Mutating a minibinder against a LysR family domain

The target is a LysR family substrate-binding domain-containing protein from an unclassified Streptomyces, possibly just one domain of it. Its binding site consists of a beta strand and the helices and loops around it.

Target sequence: MREPPADDAELGFATVLTERFVAVLPSAHPLAAQRAVRVEQLAGSAFVLLPRSVGPPLYDRITDLCTAAGFTPHVVQHAVEWQTVCALVETGLGVSLAPESIRRIRLKGVAFRKIEPGTARTRVAVVWRRNDPNPLVARLLAMLDEGLLGRSAPRY

Starting minibinder, 67 residues: MISYERYKDVPVIIIPFREDGELYYLVIYRYENILLLVILPAKDVESALRQGSRYYDVFYERVLKPQ

Modelled complex:
């Protein structure tokens, strides 16, 4: 077997983010009986969200989903952690829209449902030229290990 | 189908495509010899540019902005 001449590859590529949204509902909520929830069905609901200051791109994506469905979400409570958001939803205070990864918070009183439209994922990637002497490329590579863009949830 | 836009003097190429019946946009920001690619669902080019540019702004602040 021979060595690949991969050292001469023209382009580097790195995936930075893959994210998708789900509805967060009390388990007894009528919409929890559905496989998927249309976002406009949440228009009359009270919402529990993270504050915008925690993650502006995430917050703005959530509000964009709602405005595309014809409404501005009525946010009755903010909480800085997804565990707290889910706990508030469990009490029946409201509903939420959250990154799909939040399903890992296992509360018996909370249901996670795919949304329609908006089951689609946002994906972010960077491309650079290998062996580029430009210091921007070196800085890019150094920052990739730190998570350049915000994550959808503040906890790990 | 391909749209050629600008954002903060950076060239942007926006390409619509469908995946599983859903409309997506590939939004490509070219800053010198680095490309930032953002794929996201959106209803039109204007929305795709607006949403994608939020990621570009964070990327610019953390990586591209001169120190």
């Amino acid at each position: 077997m021979r060595e690949p001449p991969a050292d001469d590859a023209e382009l580097g590529f790195a995936t930075v983010l893959t994210e998708r949204f789900v509805a967060v509902l009390p388990s007894a909520h009528p919409l929890a009986a559905q496989r998927a929830v249309r976002v406009e069905q949440l228009a009359g609901s009270a919402f529990v969200l993270l504050p915008r200051s925690v993650g502006p791109p995430l917050y703005d994506r959530i509000t964009d989903l709602c405005t595309a469905a014809g409404f501005t979400p009525h946010v009755v409570q903010h909480a800085v952690e997804w565990q707290t958001v889910c706990a508030l939803v469990e009490t029946g205070l409201g509903v939420s829209l959250a990154p799909e990864s939040i399903r890992r918070i296992r509360l018996k009183g909370v249901a996670f449902r795919k949304i329609e439209p908006g089951t689609a994922r946002t994906r972010v990637a960077v491309v650079w030229r290998r062996n580029d002497p430009n210091p921007l490329v070196a800085r890019l590579l150094a920052m990739l290990d730190e998570g350049l863009l915000g994550r959808s949830a503040p906890r790990y | 189908m391909i749209s050629y836009e600008r954002y903060k003097d950076v060239p942007v190429i926006i390409i619509p495509f469908r995946e599983d019946g859903e409309l997506y946009y590939l939004v490509i920001y070219r800053y010198e010899n680095i490309l930032l690619l953002v794929i996201l669902p959106a209803k039109d080019v204007e929305s795709a540019l607006r949403q994608g540019s939020r990621y570009y702004d964070v990327f610019y602040e953390r990586v591209l902005k001169p120190q």

Nothing here is tested at the bench: every structure and every effect on binding comes from a model. Each design is compared with its parent, the best design so far, and all mutations are in the binder.

1. Q: In the starting design, Leu35 pairs its backbone with target Val127, Val38 rests on target Val124, and Val58 meets target Pro57 and Leu149. Is L35I+V38E+V58A predicted to be better, worse or a tie?

A: Much worse. The model cannot place the binder reliably. Putting a charge against a valine and shrinking a hydrophobic contact are both plausible causes.

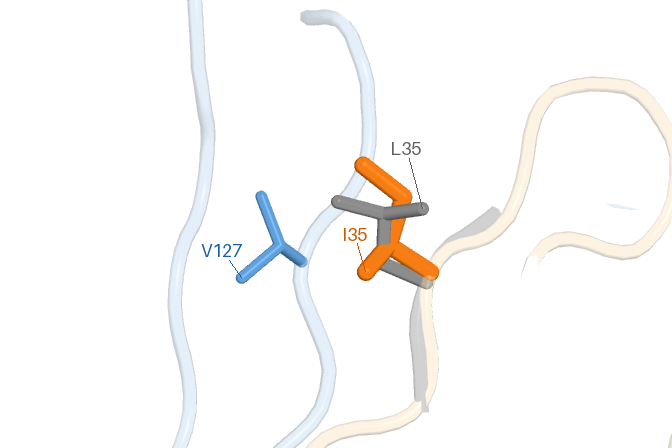
L35I near target Val127, overlaid on the parent's pose, with the old side chain gray, the new one orange and target residues blue. Each close-up shows one of several predicted models, with close polar atoms joined by dashes; the discussion ignores those that don't recur across predictions.

2. Q: Tyr31 touches target Leu136, Ile39 pairs with target Arg123, and Val63 lies against target Leu140, Met143 and Leu148 while its backbone hydrogen-bonds to Arg139. Is Y31F+I39L+V63P predicted to bind more strongly?

A: No, far more weakly. Leu39 keeps its pairing, but Phe31 has no consistent contact, Pro63 only grazes target Arg139, and binder Leu64 loses its bond to that arginine. Proline probably distorts the end of the binder's helix.

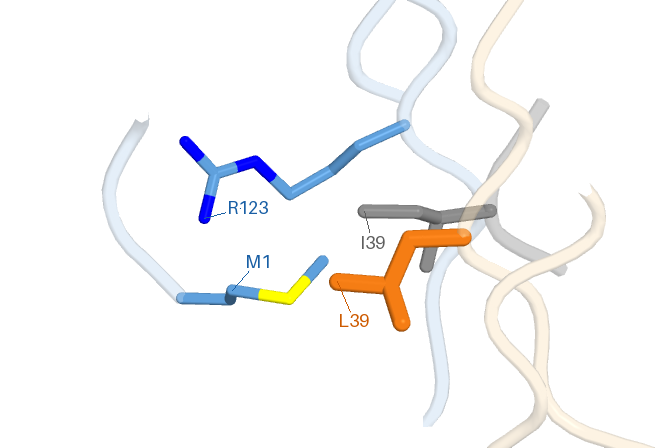
I39L beside target Met1 and Arg123.

3. Q: Glu22 touches target Ala120, Ile34 sits against target Leu136 and Leu140, and Val38 contacts target Val124. Does the model find E22Q+I34R+V38F beneficial?

A: No, it is highly detrimental, and no dependable complex emerges. Arginine likely suits the two leucines poorly, and phenylalanine may be too large for position 38.

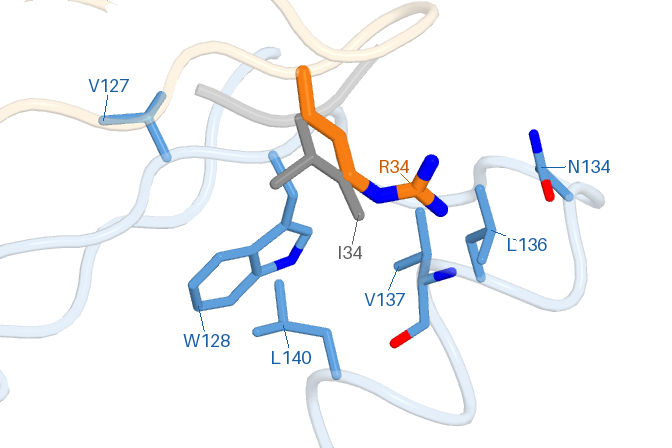
I34R overlaid on the parent's pose, near target Leu136, Val137 and Leu140.

4. Q: Glu19 forms a salt bridge with target Arg123, and Val63 occupies the patch at target Leu140, Met143 and Leu148. Should we expect E19D+V63T to bind more tightly or more loosely?

A: Far more loosely, with an uncertain binding mode. Aspartate may fall short of the arginine, while threonine brings a hydroxyl into hydrophobic surroundings. Either could be responsible.

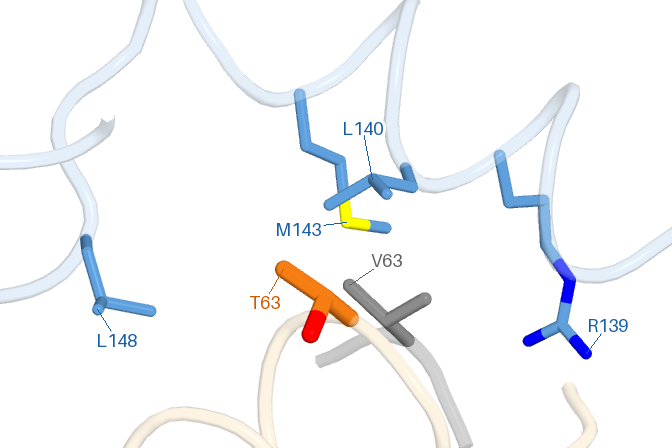
V63T with target Arg139, Leu140, Met143 and Leu148.

5. Q: Glu22 lies against target Ala120, and Val38 against target Val124. Which way does predicted affinity move with E22S+V38Y?

A: Steeply downward, and again the model settles on no clear pose. Glutamate, phenylalanine and tyrosine at position 38 have now all accompanied this result, which suggests a need for something small and nonpolar, though none is tested alone.

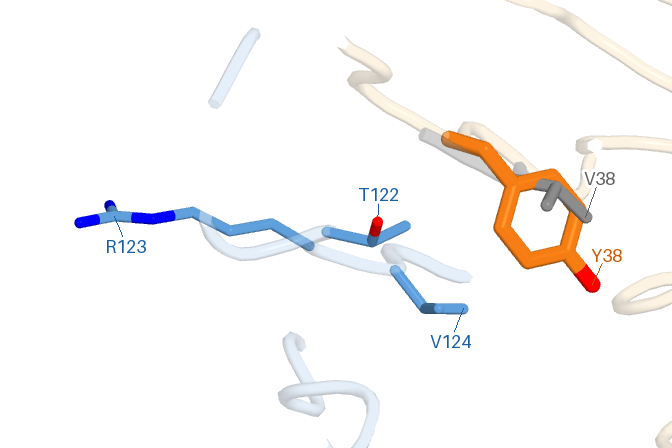
V38Y beside target Thr122, Arg123 and Val124.

6. Q: Glu22 and Tyr24 both touch target Ala120, and Tyr24 also contacts Arg121 and hydrogen-bonds to its backbone. Is E22R+Y24G better, worse or a tie in the model?

A: About a tie, so the parent stays. Gly24 leaves the interface, while Arg22 reaches target Pro117 and forms a salt bridge with target Glu40, close to the like charge of target Arg38. With other contacts shifting too, gains and losses may cancel.

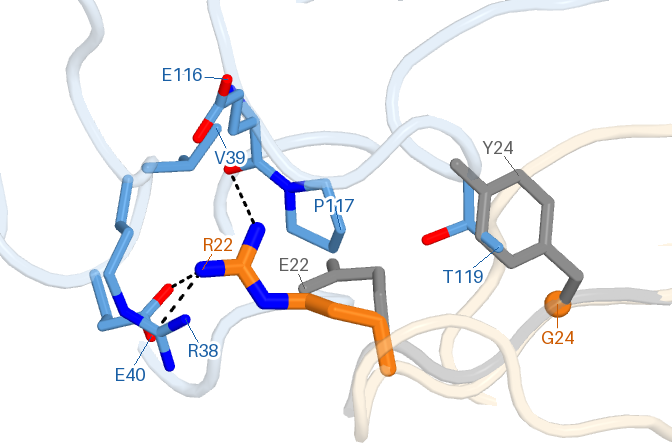
E22R+Y24G near target Arg38, Glu40 and Pro117, with the parent overlaid on the new pose.

7. Q: Leu35 meets target Val127 through both backbone and side chain, and Val58 touches target Pro57 and Leu149. Is L35I+V58E a stronger binder by prediction?

A: No, it binds about as well and is not kept. Ile35 retains only the backbone pairing, Glu58 just brushes target Pro57, and binder Leu36 picks up target Val124. Both positions appear tolerant, casting more suspicion on V38E in design 1.

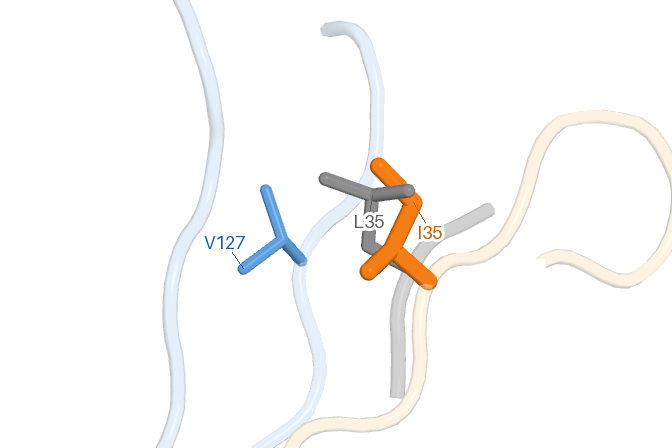
L35I next to target Val127.

8. Q: Asn33 hydrogen-bonds to target Asp132, and Arg54 forms salt bridges with target Asp60 and Asp64. Is N33S+R54D predicted to be beneficial?

A: Yes, and it becomes the parent. Ser33 keeps the bond to Asp132. Asp54 bridges to target Arg52 and touches Pro57, despite the nearby negative charge of Asp60, while binder Gln51 now hydrogen-bonds to target Asp64. This helix offers both charges, so the reversal may simply find a better partner, although Ser33 could also contribute.

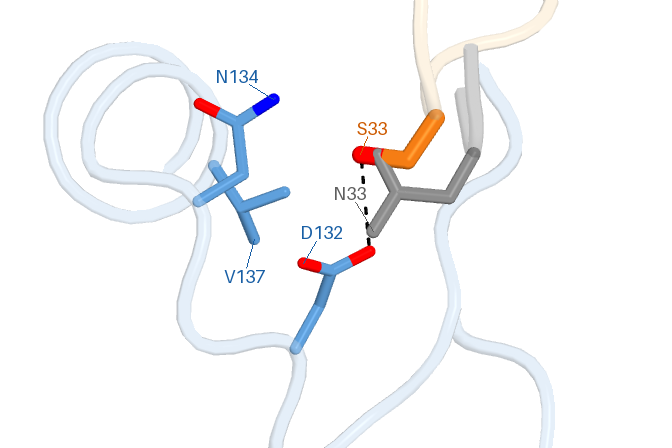
N33S with target Asp132, Asn134 and Val137.

9. Q: Leu37 pairs with target Ala125 and touches Val127, while Tyr55 spans target Leu17, Pro57, Thr122 and Val124. Is L37Y+Y55M modelled as tighter or looser?

A: Looser. Tyr37 preserves the leucine's contacts, but Met55 touches only target Pro57 and Tyr156, and binder Val38 and Leu40 lose their hold on the target strand. The broad ring of Tyr55 probably fills this junction in a way that methionine cannot.

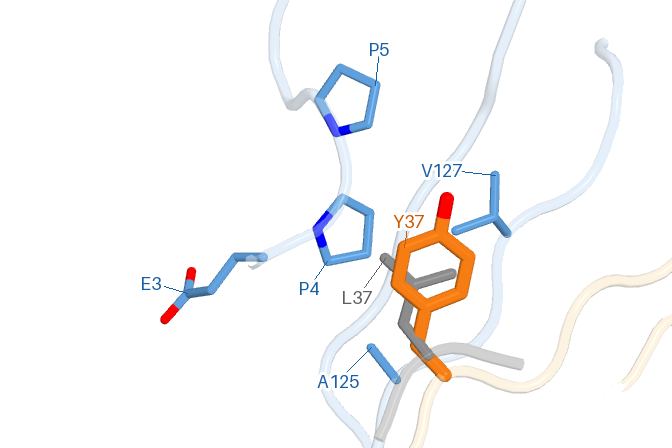
L37Y beside target Ala125 and Val127.

10. Q: Ile39 pairs with target Arg123 and leans against it, Gln51 hydrogen-bonds to target Asp64, and Val58 contacts target Pro57 and Leu149. Where does computed affinity go with I39E+Q51L+V58E?

A: Sharply upward, making this the new parent. Glu39 keeps the backbone pairing, and both it and binder Glu19 form salt bridges with target Arg121. Leu51 lies against target Asp60 and Asp64, and Glu58 touches Pro57. Since V58E was part of a tie in design 7, the charge match at 39 and the packing at 51 are the likelier sources of the gain.

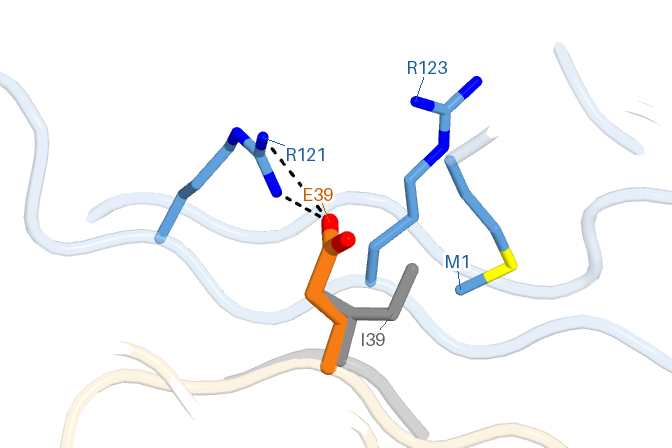
I39E with target Met1, Arg121 and Arg123.

11. Q: Leu51 rests against target Asp60 and Asp64, and Phe59 covers target Val126 and Leu140. Does the model rate L51Q+F59L better, worse or a tie?

A: Much worse. Gln51 only skims target Arg61 and Asp64, and Leu59 trades the ring's contacts for target Leu148. Undoing Q51L may cost some packing, and leucine may be too small to span the patch at 59.

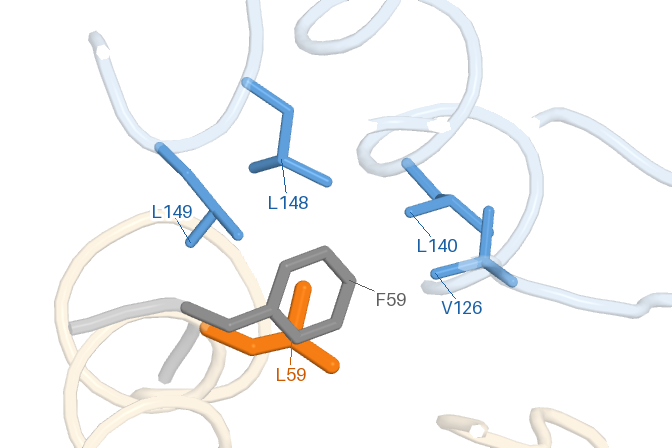
F59L among target Val126, Leu140, Leu148 and Leu149.

12. Q: Tyr31 contacts target Leu136, and Leu51 contacts target Asp60 and Asp64. Is Y31H+L51E expected to be a stronger binder?

A: No, a far weaker one. His31 hardly reaches Leu136, and binder Ser33 loses a hydrogen bond to target Asn134. Glu51 touches target Arg61 but also sits close to Asp64, so repulsion probably adds to the loss.

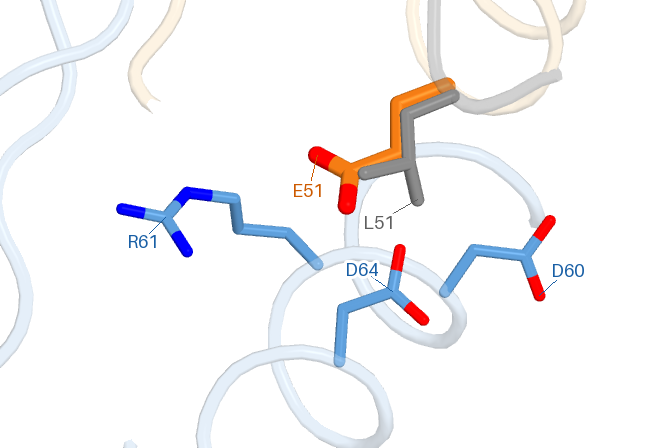
L51E beside target Asp60, Arg61 and Asp64.

13. Q: Asp20 has no regular target contact, while Asp54 bridges to target Arg52 and touches Pro56, Pro57 and Asp60. Does D20E+D54N benefit predicted binding?

A: No, it is very detrimental. Glu20 remains off the interface. Asn54 gives up Arg52 to touch target Arg61 and hydrogen-bond to Asp64, and binder Glu39 loses its salt bridge with target Arg121. The missing charge at 54 is the likelier cause.

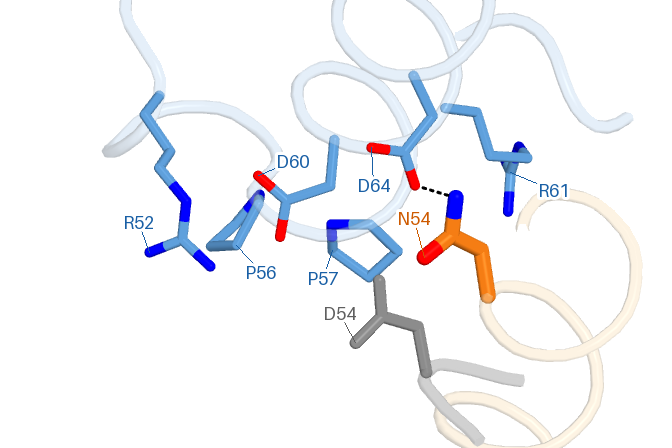
D54N near target Arg52, Asp60, Arg61 and Asp64.

14. Q: Leu35 lies against target Val127 and pairs with its backbone, and Asp54 holds target Arg52. Is L35S+D54Y tighter or looser in the model?

A: Much looser. Ser35 keeps just the backbone bond, and Tyr54 hydrogen-bonds to target Asp60 with no salt bridge. Ile35 lost the same side-chain contact in design 7 at little apparent cost, which points toward position 54, though serine may also weaken the binder's strand.

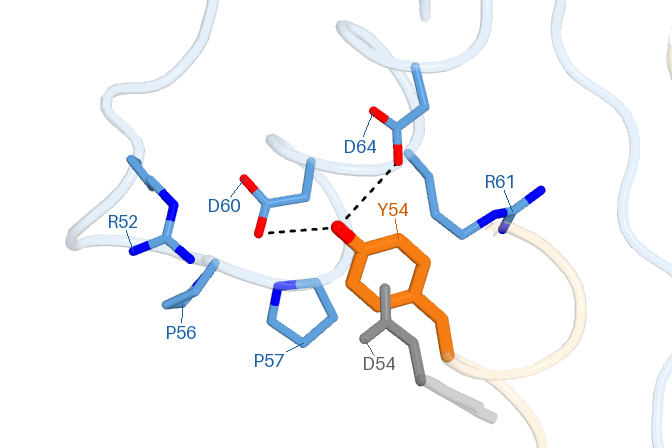
D54Y near target Arg52, Pro57 and Asp60.

15. Q: Leu51 touches target Asp60 and Asp64, Phe59 touches target Val126 and Leu140, and Val63 sits against target Leu140, Met143 and Leu149. How does predicted affinity move with L51N+F59A+V63Y?

A: Far downward. Asn51 hydrogen-bonds to target Asp64, and Tyr63 reaches target Val16 and Leu144, but Ala59 makes only a faint contact with Val124. Binder Asp54 also loses its salt bridge. The larger residue at 63 seems unable to offset the missing ring and the polar swap at 51.

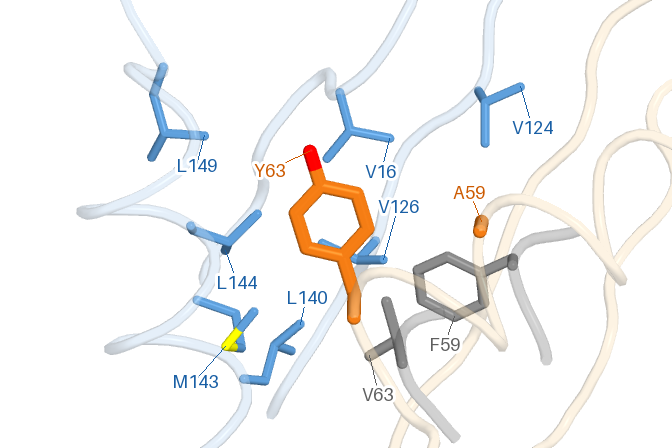
F59A+V63Y with target Val16, Val124, Val126, Leu140 and Met143.

16. Q: Leu37 pairs with target Ala125 and touches both it and Val127, while Gln67 only brushes target Arg139. Is L37I+Q67R a predicted gain, loss or tie?

A: Roughly a tie, and the parent stands. Ile37 keeps the backbone bond without the side-chain contacts, suggesting that the pairing matters more. Arg67 comes near the like charge of Arg139, but a chain end can probably move aside.

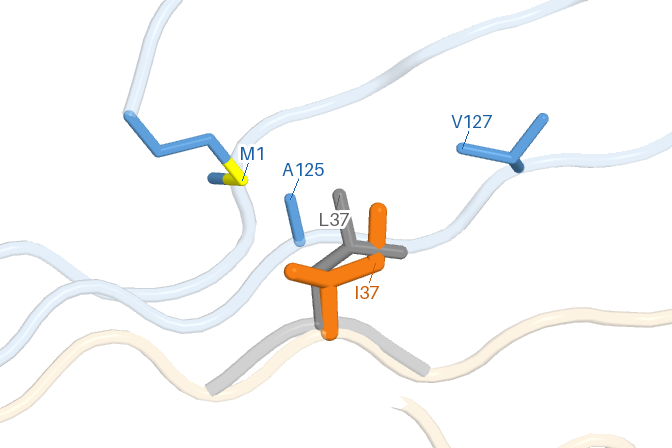
L37I beside target Met1, Ala125 and Val127.

17. Q: Glu19 and Glu39 both form salt bridges with target Arg121, and Glu39 also pairs with target Arg123. Is E19K+E39D predicted to bind more strongly?

A: No, it is weaker. Lys19 puts a positive charge near Arg121, and Asp39 keeps its backbone pairing but no longer bridges to that arginine. Repulsion and shorter reach probably both play a part.

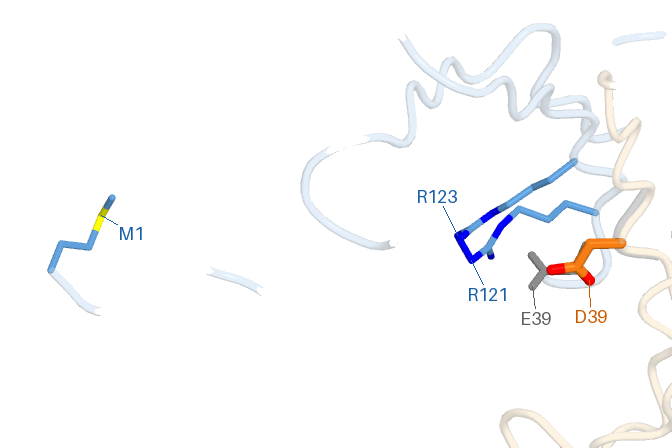
E39D with target Met1, Arg121 and Arg123.

The best design overall is design 10, which carries N33S+I39E+Q51L+R54D+V58E. It is predicted to bind far better than the starting design, and the model is confident in its interface.

Final sequence: MISYERYKDVPVIIIPFREDGELYYLVIYRYESILLLVELPAKDVESALRLGSDYYDEFYERVLKPQ

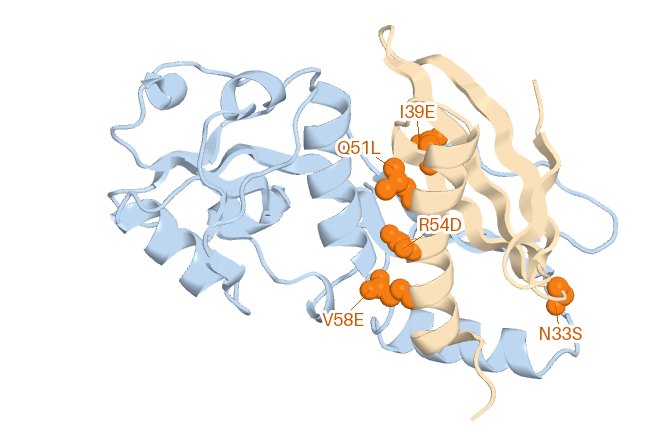
The final complex, with the target pale blue, the binder pale orange and the side chains that differ from the start as orange spheres.

What does this target want? The predictions favor a binder strand whose positions 35, 37 and 39 pair with target Val127, Ala125 and Arg123, with isoleucine tolerated at 35 or 37. Around it they favor hydrophobic cover: Tyr31 and Ile34 at target Leu136, Tyr55 between target Pro57 and Val124, Phe59 over target Val126 and Leu140, and Val63 against target Leu140 and Met143. They also favor glutamates at 19 and 39 for target Arg121, aspartate at 54 for target Arg52, and leucine at 51 beside target Asp60 and Asp64.

The models argue against polar residues at 51, neutral ones at 54, smaller side chains at 55 or 59, proline or threonine at 63, and positive charge near target Arg121. They also disfavor bulk or charge at 38, even though Val38 no longer touches the target in the final design. Every design changes several residues at once, so each of these preferences is an inference.